# Side-chain swaps in a nanobody modelled against an acyl carrier protein

A serine at the tip of a helix marks one end of the site examined here, on an acyl carrier protein from Pseudomonadota. Beyond it runs a strip of isoleucine, leucine and valine side chains, bordered by polar and acidic residues. The binder was a nanobody, and every gain, loss or lack of change described below, like every structure, was computed rather than measured.

Target sequence: MSESDRLVPKLVSLLEDFTQDWDRDSEAPMTRDTKLLADLGFESIDIIQLLVAIEQDITHKKVPFDQLLMSKGRYVDDLSIGQIADFLAQHTA

Starting nanobody: QVQLQESGGGVVGPGGSLRLACAFSGRISDLYIFAWFRQTPGEERDFVAAIARDSDFASYGDFVEGRFTITRDNAKNTVNLQMNFLKPEDTADYYCAAKDGSDYRGEFRYWGQGTQVTVSS

Residues are numbered sequentially along each chain, not by an antibody scheme. In the starting model, the nanobody's CDR1 and CDR2 loops lay over target Ile48 and Val52, framework residues covered target Ser44 and Ile45, and CDR3 reached target Asp17 and Phe18. Each step made one or two swaps in the nanobody and was compared with the running best.

## The central helix and the Asp17 flank

Step 1, Leu31Ser in CDR1, was predicted to strengthen binding and became the running best. The leucine had made no lasting contact, and the serine only brushed target Val52. The gain may have been indirect: in CDR3, the Gly101 backbone formed a hydrogen bond to target Gln49, and Tyr104 added packing against target Asp17 and Gln49.

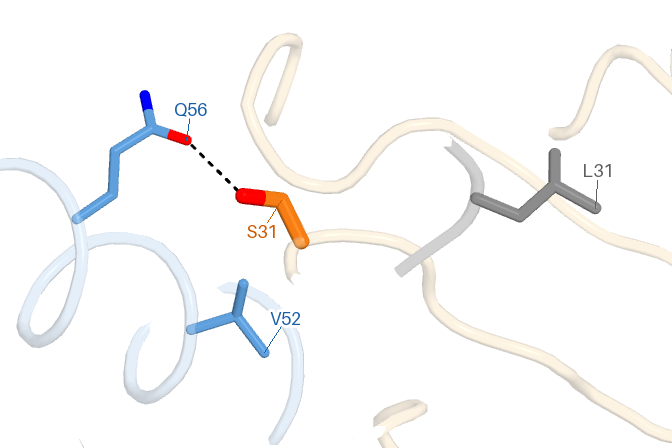
Leu31Ser near target Val52 and Gln56, with the old binder laid onto the new pose; in the close-ups the old side chain is gray, the new one orange and target residues blue. Dashes in these pictures mark polar contacts in a single prediction; a bond that most other predictions lack is treated as absent in the text.

In step 2, Phe57Tyr in CDR2 left computed binding about level and was not kept. Both rings lay against target Ile48, Leu51, Phe65, Asp66 and Leu69. The tyrosine lost touch with target Val52, and its hydroxyl found no hydrogen-bond partner on the target.

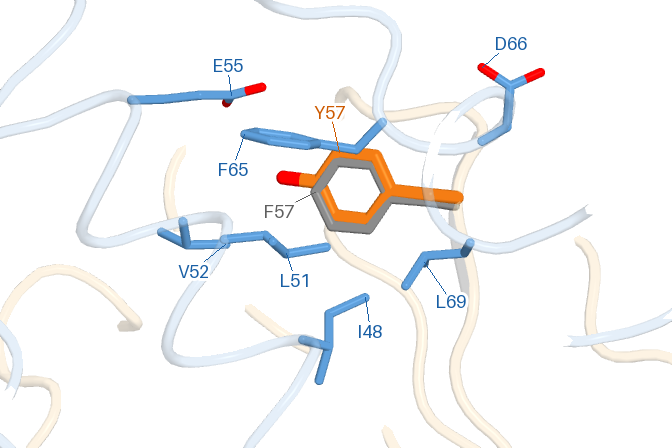
Phe57Tyr among target Ile48, Leu51, Glu55 and Phe65.

Computed binding went down with Tyr104Pro in step 3. This CDR3 tyrosine had spanned target Leu14, Asp17, Phe18, Gln49 and Ala53 and hydrogen-bonded to Asp17. Proline, short and without a donor, gave up Leu14 and Asp17, which probably mattered. The nanobody's Asp56 also came close to the like-charged target Asp66.

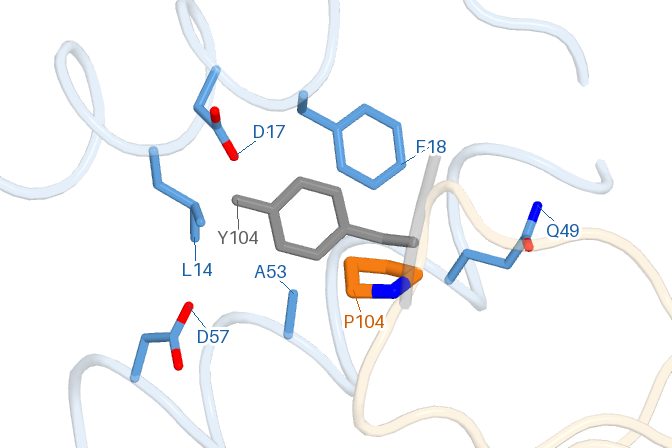
Tyr104Pro beside target Leu14, Asp17, Phe18 and Ala53.

Step 4 introduced Gly101Val, which was predicted to weaken binding. Valine added contact with target Val52 and Gln56, but the backbone hydrogen bond to target Gln49 disappeared, as did Tyr104's packing on that residue. A branched, nonpolar group seemed a poor exchange for the polar link.

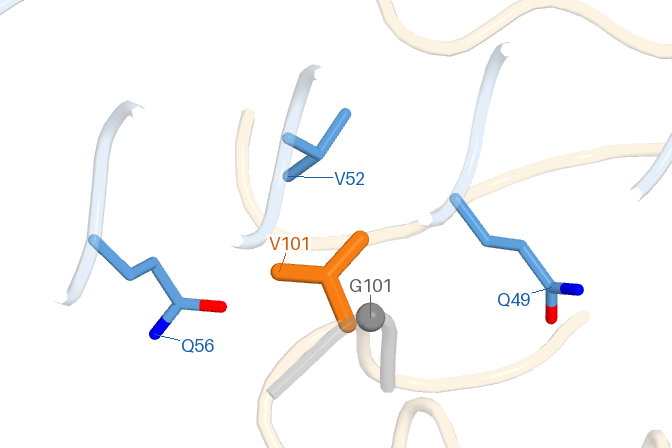
Gly101Val with target Gln49, Val52 and Gln56.

Tyr104Trp, in step 5, also lowered computed binding. The larger ring still covered target Leu14, Asp17, Phe18 and Ala53, but it made no hydrogen bond to Asp17, and Gly101 lost its bond to target Gln49. Aromatic bulk apparently could not replace a well-placed hydroxyl.

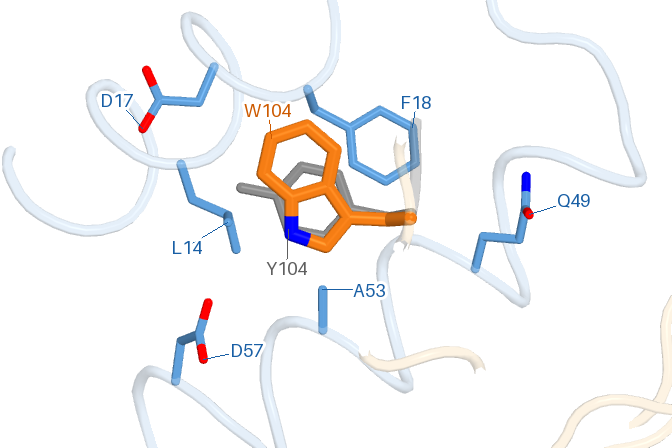
Tyr104Trp against target Leu14, Asp17, Phe18 and Ala53.

## CDR2 and the neighbouring loops

Step 6 paired Ala58Trp with Ser59Glu in CDR2, and predicted binding was essentially unchanged. Where alanine had only grazed the target, tryptophan hydrogen-bonded to target Tyr75. Glutamate packed against target Ser44, Ile47 and Ile48 but lacked the serine's hydrogen bond to the Ser44 backbone. Gains and losses may have cancelled, and the step 1 design remained the running best.

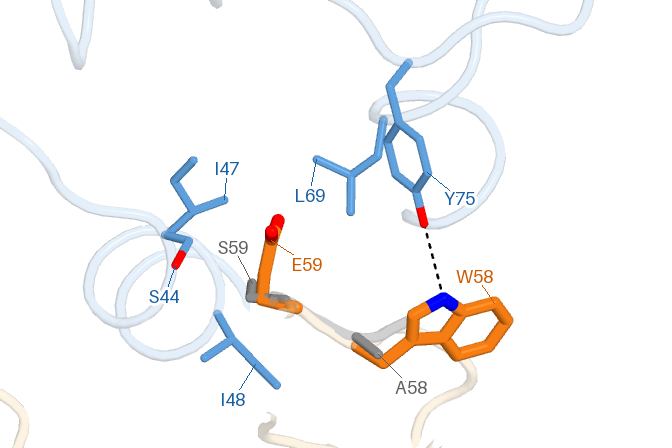
Ala58Trp and Ser59Glu near target Ser44, Ile47, Ile48 and Tyr75.

With Ser55Gly and Phe57Tyr together in step 7, computed binding went up, and both were carried forward. Position 55 had no stable target contact as either residue. This time Tyr57 kept target Val52 along with Ile48, Leu51 and Phe65, and it hydrogen-bonded to target Glu55. Since the tyrosine alone had been neutral, the flexible glycine may have let the loop aim the hydroxyl at the carboxylate, although Ser55Gly was never tried by itself.

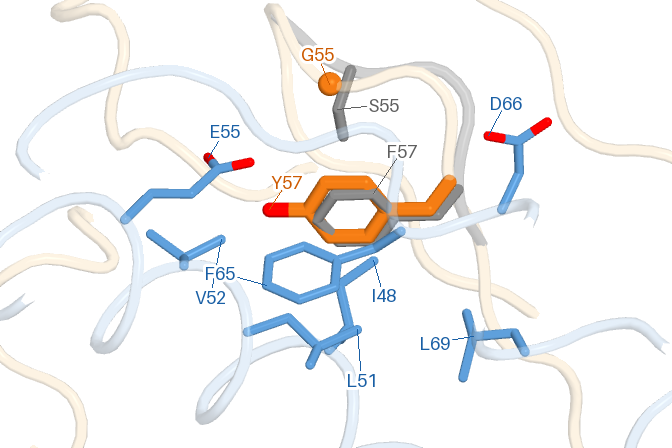
Ser55Gly and Phe57Tyr, with target Ile48, Leu51, Val52, Glu55 and Phe65.

Step 8 combined Ile33Tyr and Tyr57Asp and was predicted to weaken binding greatly. No reliable pose emerged. Previously, Ile33 of CDR1 had rested on target Ile48, Gln49 and Val52. A tyrosine could have crowded that spot, while aspartate at 57 would have replaced a ring with a negative charge near target Glu55. Either swap could have been responsible.

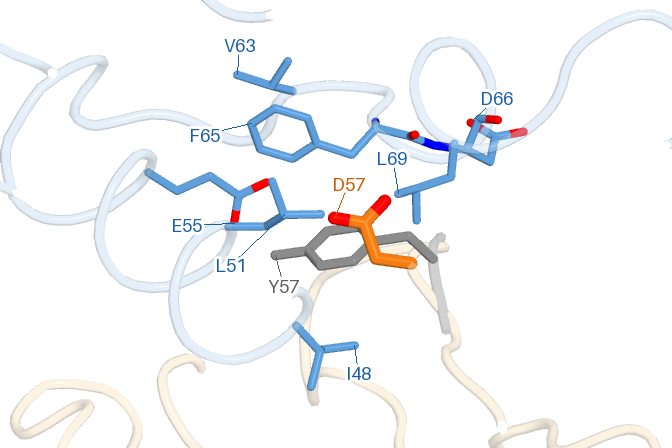
Tyr57Asp laid onto the earlier design's pose, near target Ile48, Leu51, Glu55 and Phe65.

Ser31Gly made no appreciable difference to computed binding in step 9, and serine was retained. Both residues merely skimmed target Val52 and Gln56, suggesting that the serine hydroxyl contributed little.

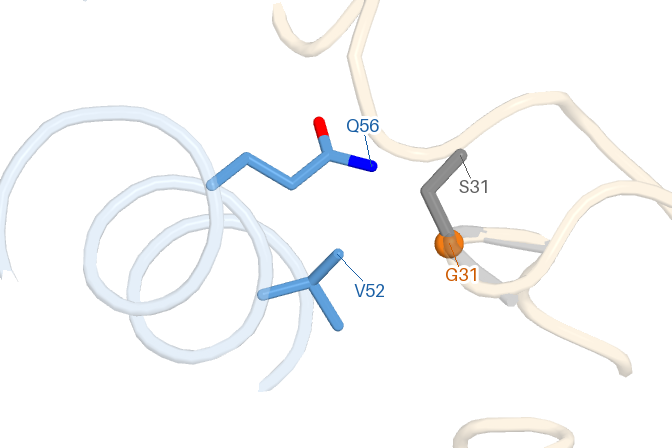
Ser31Gly next to target Val52 and Gln56.

In step 10, Tyr57Phe with Gly101Ala sent computed binding sharply down. Phenylalanine preserved the nonpolar contacts with target Ile48, Leu51, Val52 and Phe65 but lost target Glu55 and its hydrogen bond. Alanine pressed on Val52, which the glycine had only grazed. The missing hydroxyl was a plausible cause, but the alanine's share could not be separated.

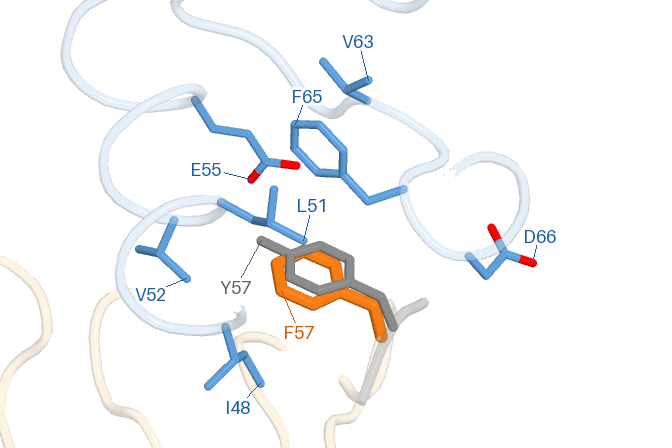
Tyr57Phe among target Ile48, Leu51, Val52, Glu55 and Phe65.

Step 11, Ser102Trp in CDR3, was predicted to weaken binding. The tryptophan leaned on target Gln56, which the serine had hardly reached, and no contact was lost. The contacts therefore did not explain the decline.

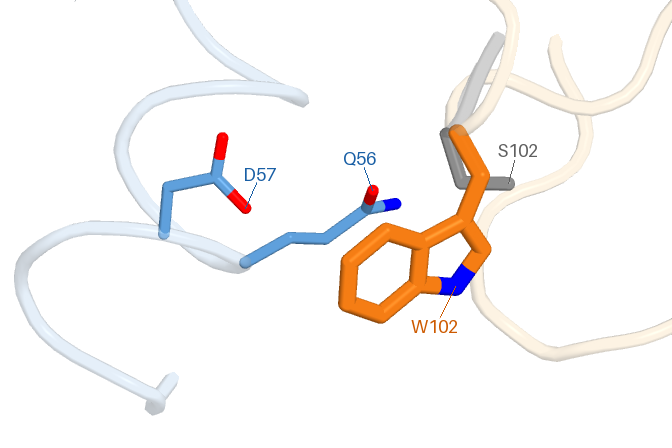
Ser102Trp beside target Gln56 and Asp57.

A large drop in computed binding followed Ile33Val and Tyr57Lys in step 12. The model settled on no dependable pose, so no new contacts could be assigned. Lysine might in principle pair with target Glu55, but it lacks a flat ring to cover target Ile48, Leu51 and Phe65. Shortening Ile33 may also have cost packing on the helix.

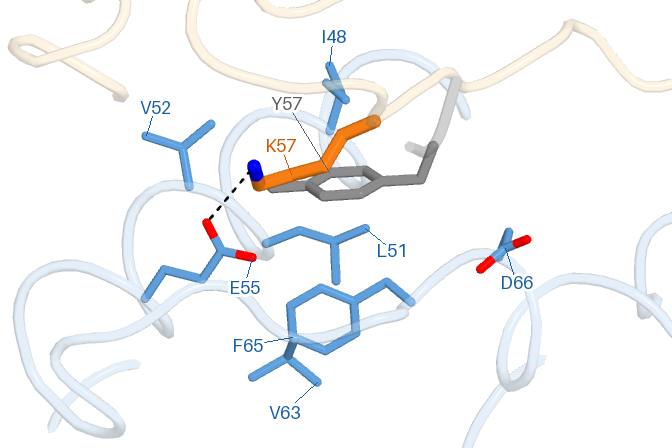
Tyr57Lys with target Ile48, Leu51, Glu55 and Phe65.

Step 13 brought Asp54Gly and Ser59Thr, which were predicted to strengthen binding greatly and gave a new running best. Threonine kept the hydrogen bond to the backbone of target Ser44 and added packing on Ser44, Ile47 and Ile48, as suits a hydroxyl accompanied by a methyl group. Glycine retained position 54's backbone hydrogen bond to target Lys62, and the nanobody's Asp30 formed a salt bridge with that lysine. Neither swap was tested alone, so the credit belonged to the pair.

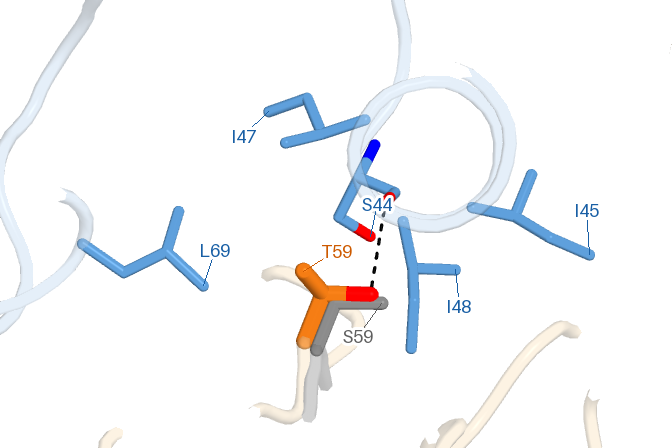
Ser59Thr against target Ser44, Ile47 and Ile48.

Computed binding fell with Ile51Leu in step 14. Both forms of this CDR2 residue had only marginal contact with target Ile48. However, the salt bridge from Asp30 to target Lys62 and the packing of Tyr57 on target Val52 were lost, which suggested that the isoleucine helped to support the loops.

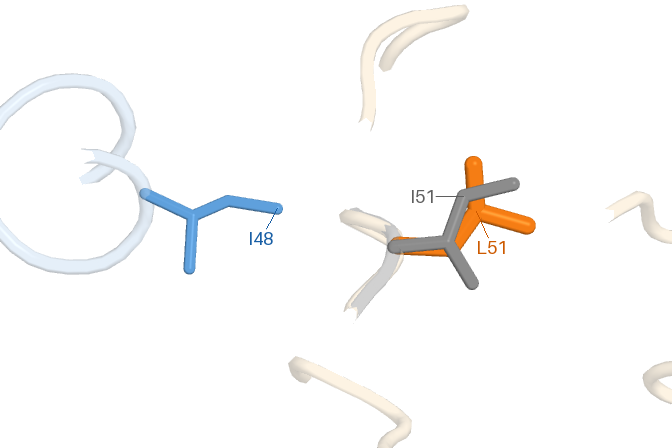
Ile51Leu near target Ile48.

## Along the helix, from Gln49 to Glu55

Gly101Asn, in step 15, raised computed binding and joined the running best. Glycine had bonded through its backbone to target Gln49; asparagine hydrogen-bonded to the backbone of Gln49 and packed on both Gln49 and Val52. Arg105 also gained a hydrogen bond to the backbone of target Asp17. Unlike valine or alanine, the amide could fill this space while offering polar groups, which probably explained the difference.

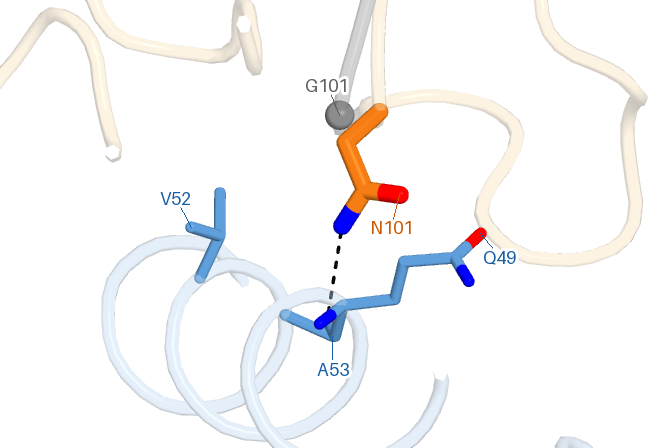
Gly101Asn with target Gln49, Val52 and Ala53.

In step 16, Tyr57His and Lys99Thr together were predicted to weaken binding markedly. The smaller histidine ring held target Ile48, Leu51 and Phe65 but lost Val52, Asp66 and the hydrogen bond to Glu55. In CDR3, threonine scarcely reached target Gln49, to which the lysine had hydrogen-bonded. Both replacements seemed too short, though their effects were not separated.

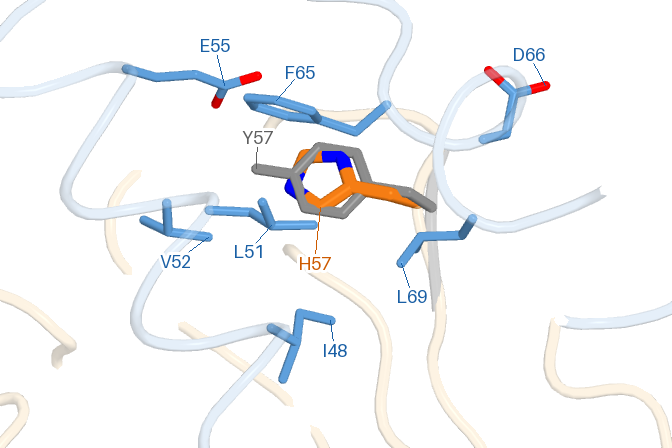
Tyr57His among target Ile48, Leu51, Val52, Glu55 and Phe65.

Step 17 combined Gly54Arg with Tyr57Lys, and computed binding went far down. No trustworthy pose was obtained. The pair removed the tyrosine's packing and its bond to target Glu55, and it put a positive charge where the glycine had lain near target Lys62. Both changes could have been unfavorable.

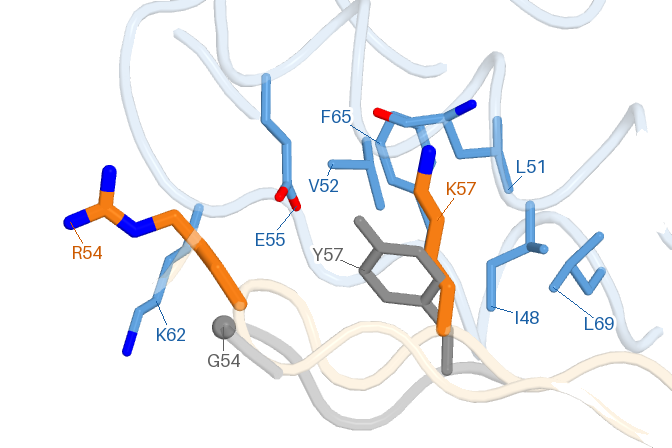
Gly54Arg and Tyr57Lys laid onto the earlier design's pose, near target Leu51, Glu55, Lys62 and Phe65.

Ile51Trp with Ala52Met, in step 18, cut predicted binding steeply. Tryptophan, like isoleucine, only brushed target Ile48, while methionine packed on target Ile48 and Val52 more fully than alanine had. Tyr57, however, lost its contact with Val52 and its hydrogen bond to target Glu55. The added bulk had probably displaced the ring.

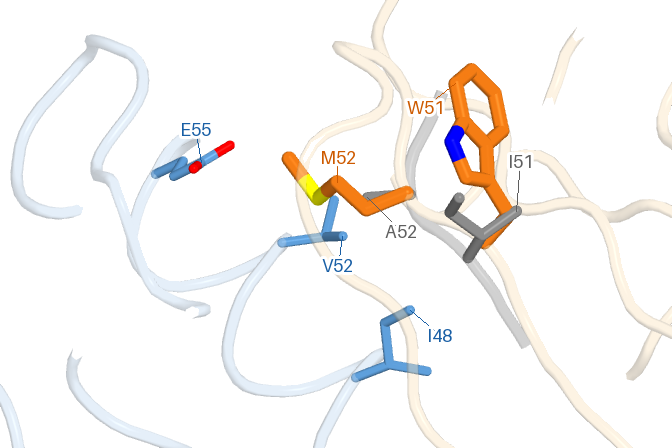
Ile51Trp and Ala52Met beside target Ile48, Val52 and Glu55.

Step 19, Ile33Leu with Tyr104Phe, was predicted to weaken binding. Leucine met the same target residues as isoleucine, and phenylalanine still covered target Leu14, Asp17, Phe18 and Ala53. The hydrogen bond to Asp17 was gone, as in the other variants at position 104, although a poorer fit of the leucine could not be excluded.

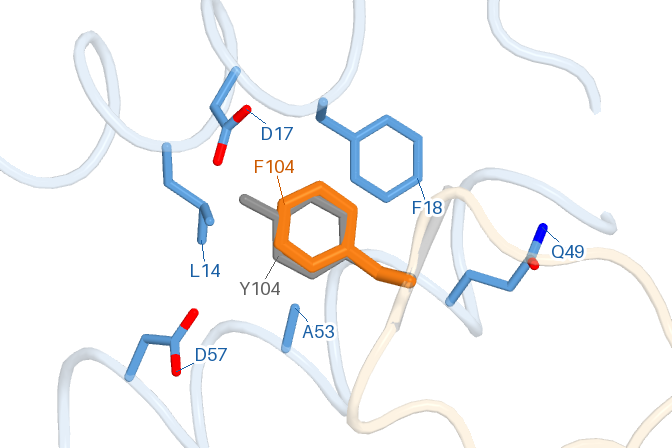
Tyr104Phe against target Leu14, Asp17, Phe18 and Ala53.

## The whole interface

The best design overall was that of step 15, carrying Leu31Ser, Asp54Gly, Ser55Gly, Phe57Tyr, Ser59Thr and Gly101Asn. It was predicted to bind far more strongly than the starting nanobody, and its interface was modelled with confidence.

Final nanobody: QVQLQESGGGVVGPGGSLRLACAFSGRISDSYIFAWFRQTPGEERDFVAAIARGGDYATYGDFVEGRFTITRDNAKNTVNLQMNFLKPEDTADYYCAAKDNSDYRGEFRYWGQGTQVTVSS

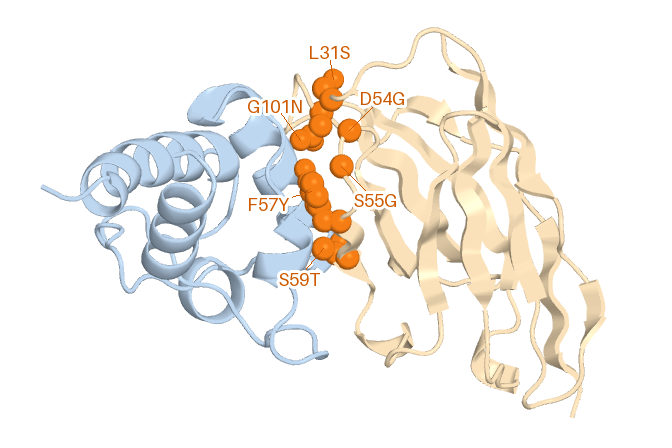
The final complex, with the target pale blue, the binder pale orange and side chains that differ from the start as orange spheres.

The predictions favored nonpolar cover of the target's helix, held by hydrogen bonds at its edges. Nanobody Ile33 and Ala50 lay on target Ile48, while Phe37, Phe47 and Phe108, which were never varied, enclosed target Ile45. Tyrosine suited two positions: 57, with its ring on target Ile48, Leu51, Val52 and Phe65 and its hydroxyl at Glu55, and 104, with its ring on target Leu14, Phe18 and Ala53 and its hydroxyl at Asp17.

Around these, the models favored a small hydroxyl-bearing residue at 59 for target Ser44, asparagine at 101 and lysine at 99 for target Gln49, and arginine at 105 for salt bridges to target Asp17 and Asp21. Small residues suited position 31, and glycines at 54 and 55 accompanied gains, each as half of a pair.

The predictions argued against charged or smaller residues at 57, replacing Tyr104 or Ile51, nonpolar side chains at 101, and added bulk at 52 or 102, though several of these lessons came only from paired swaps. Extra packing tended not to help when it came at the cost of a hydrogen bond to the target.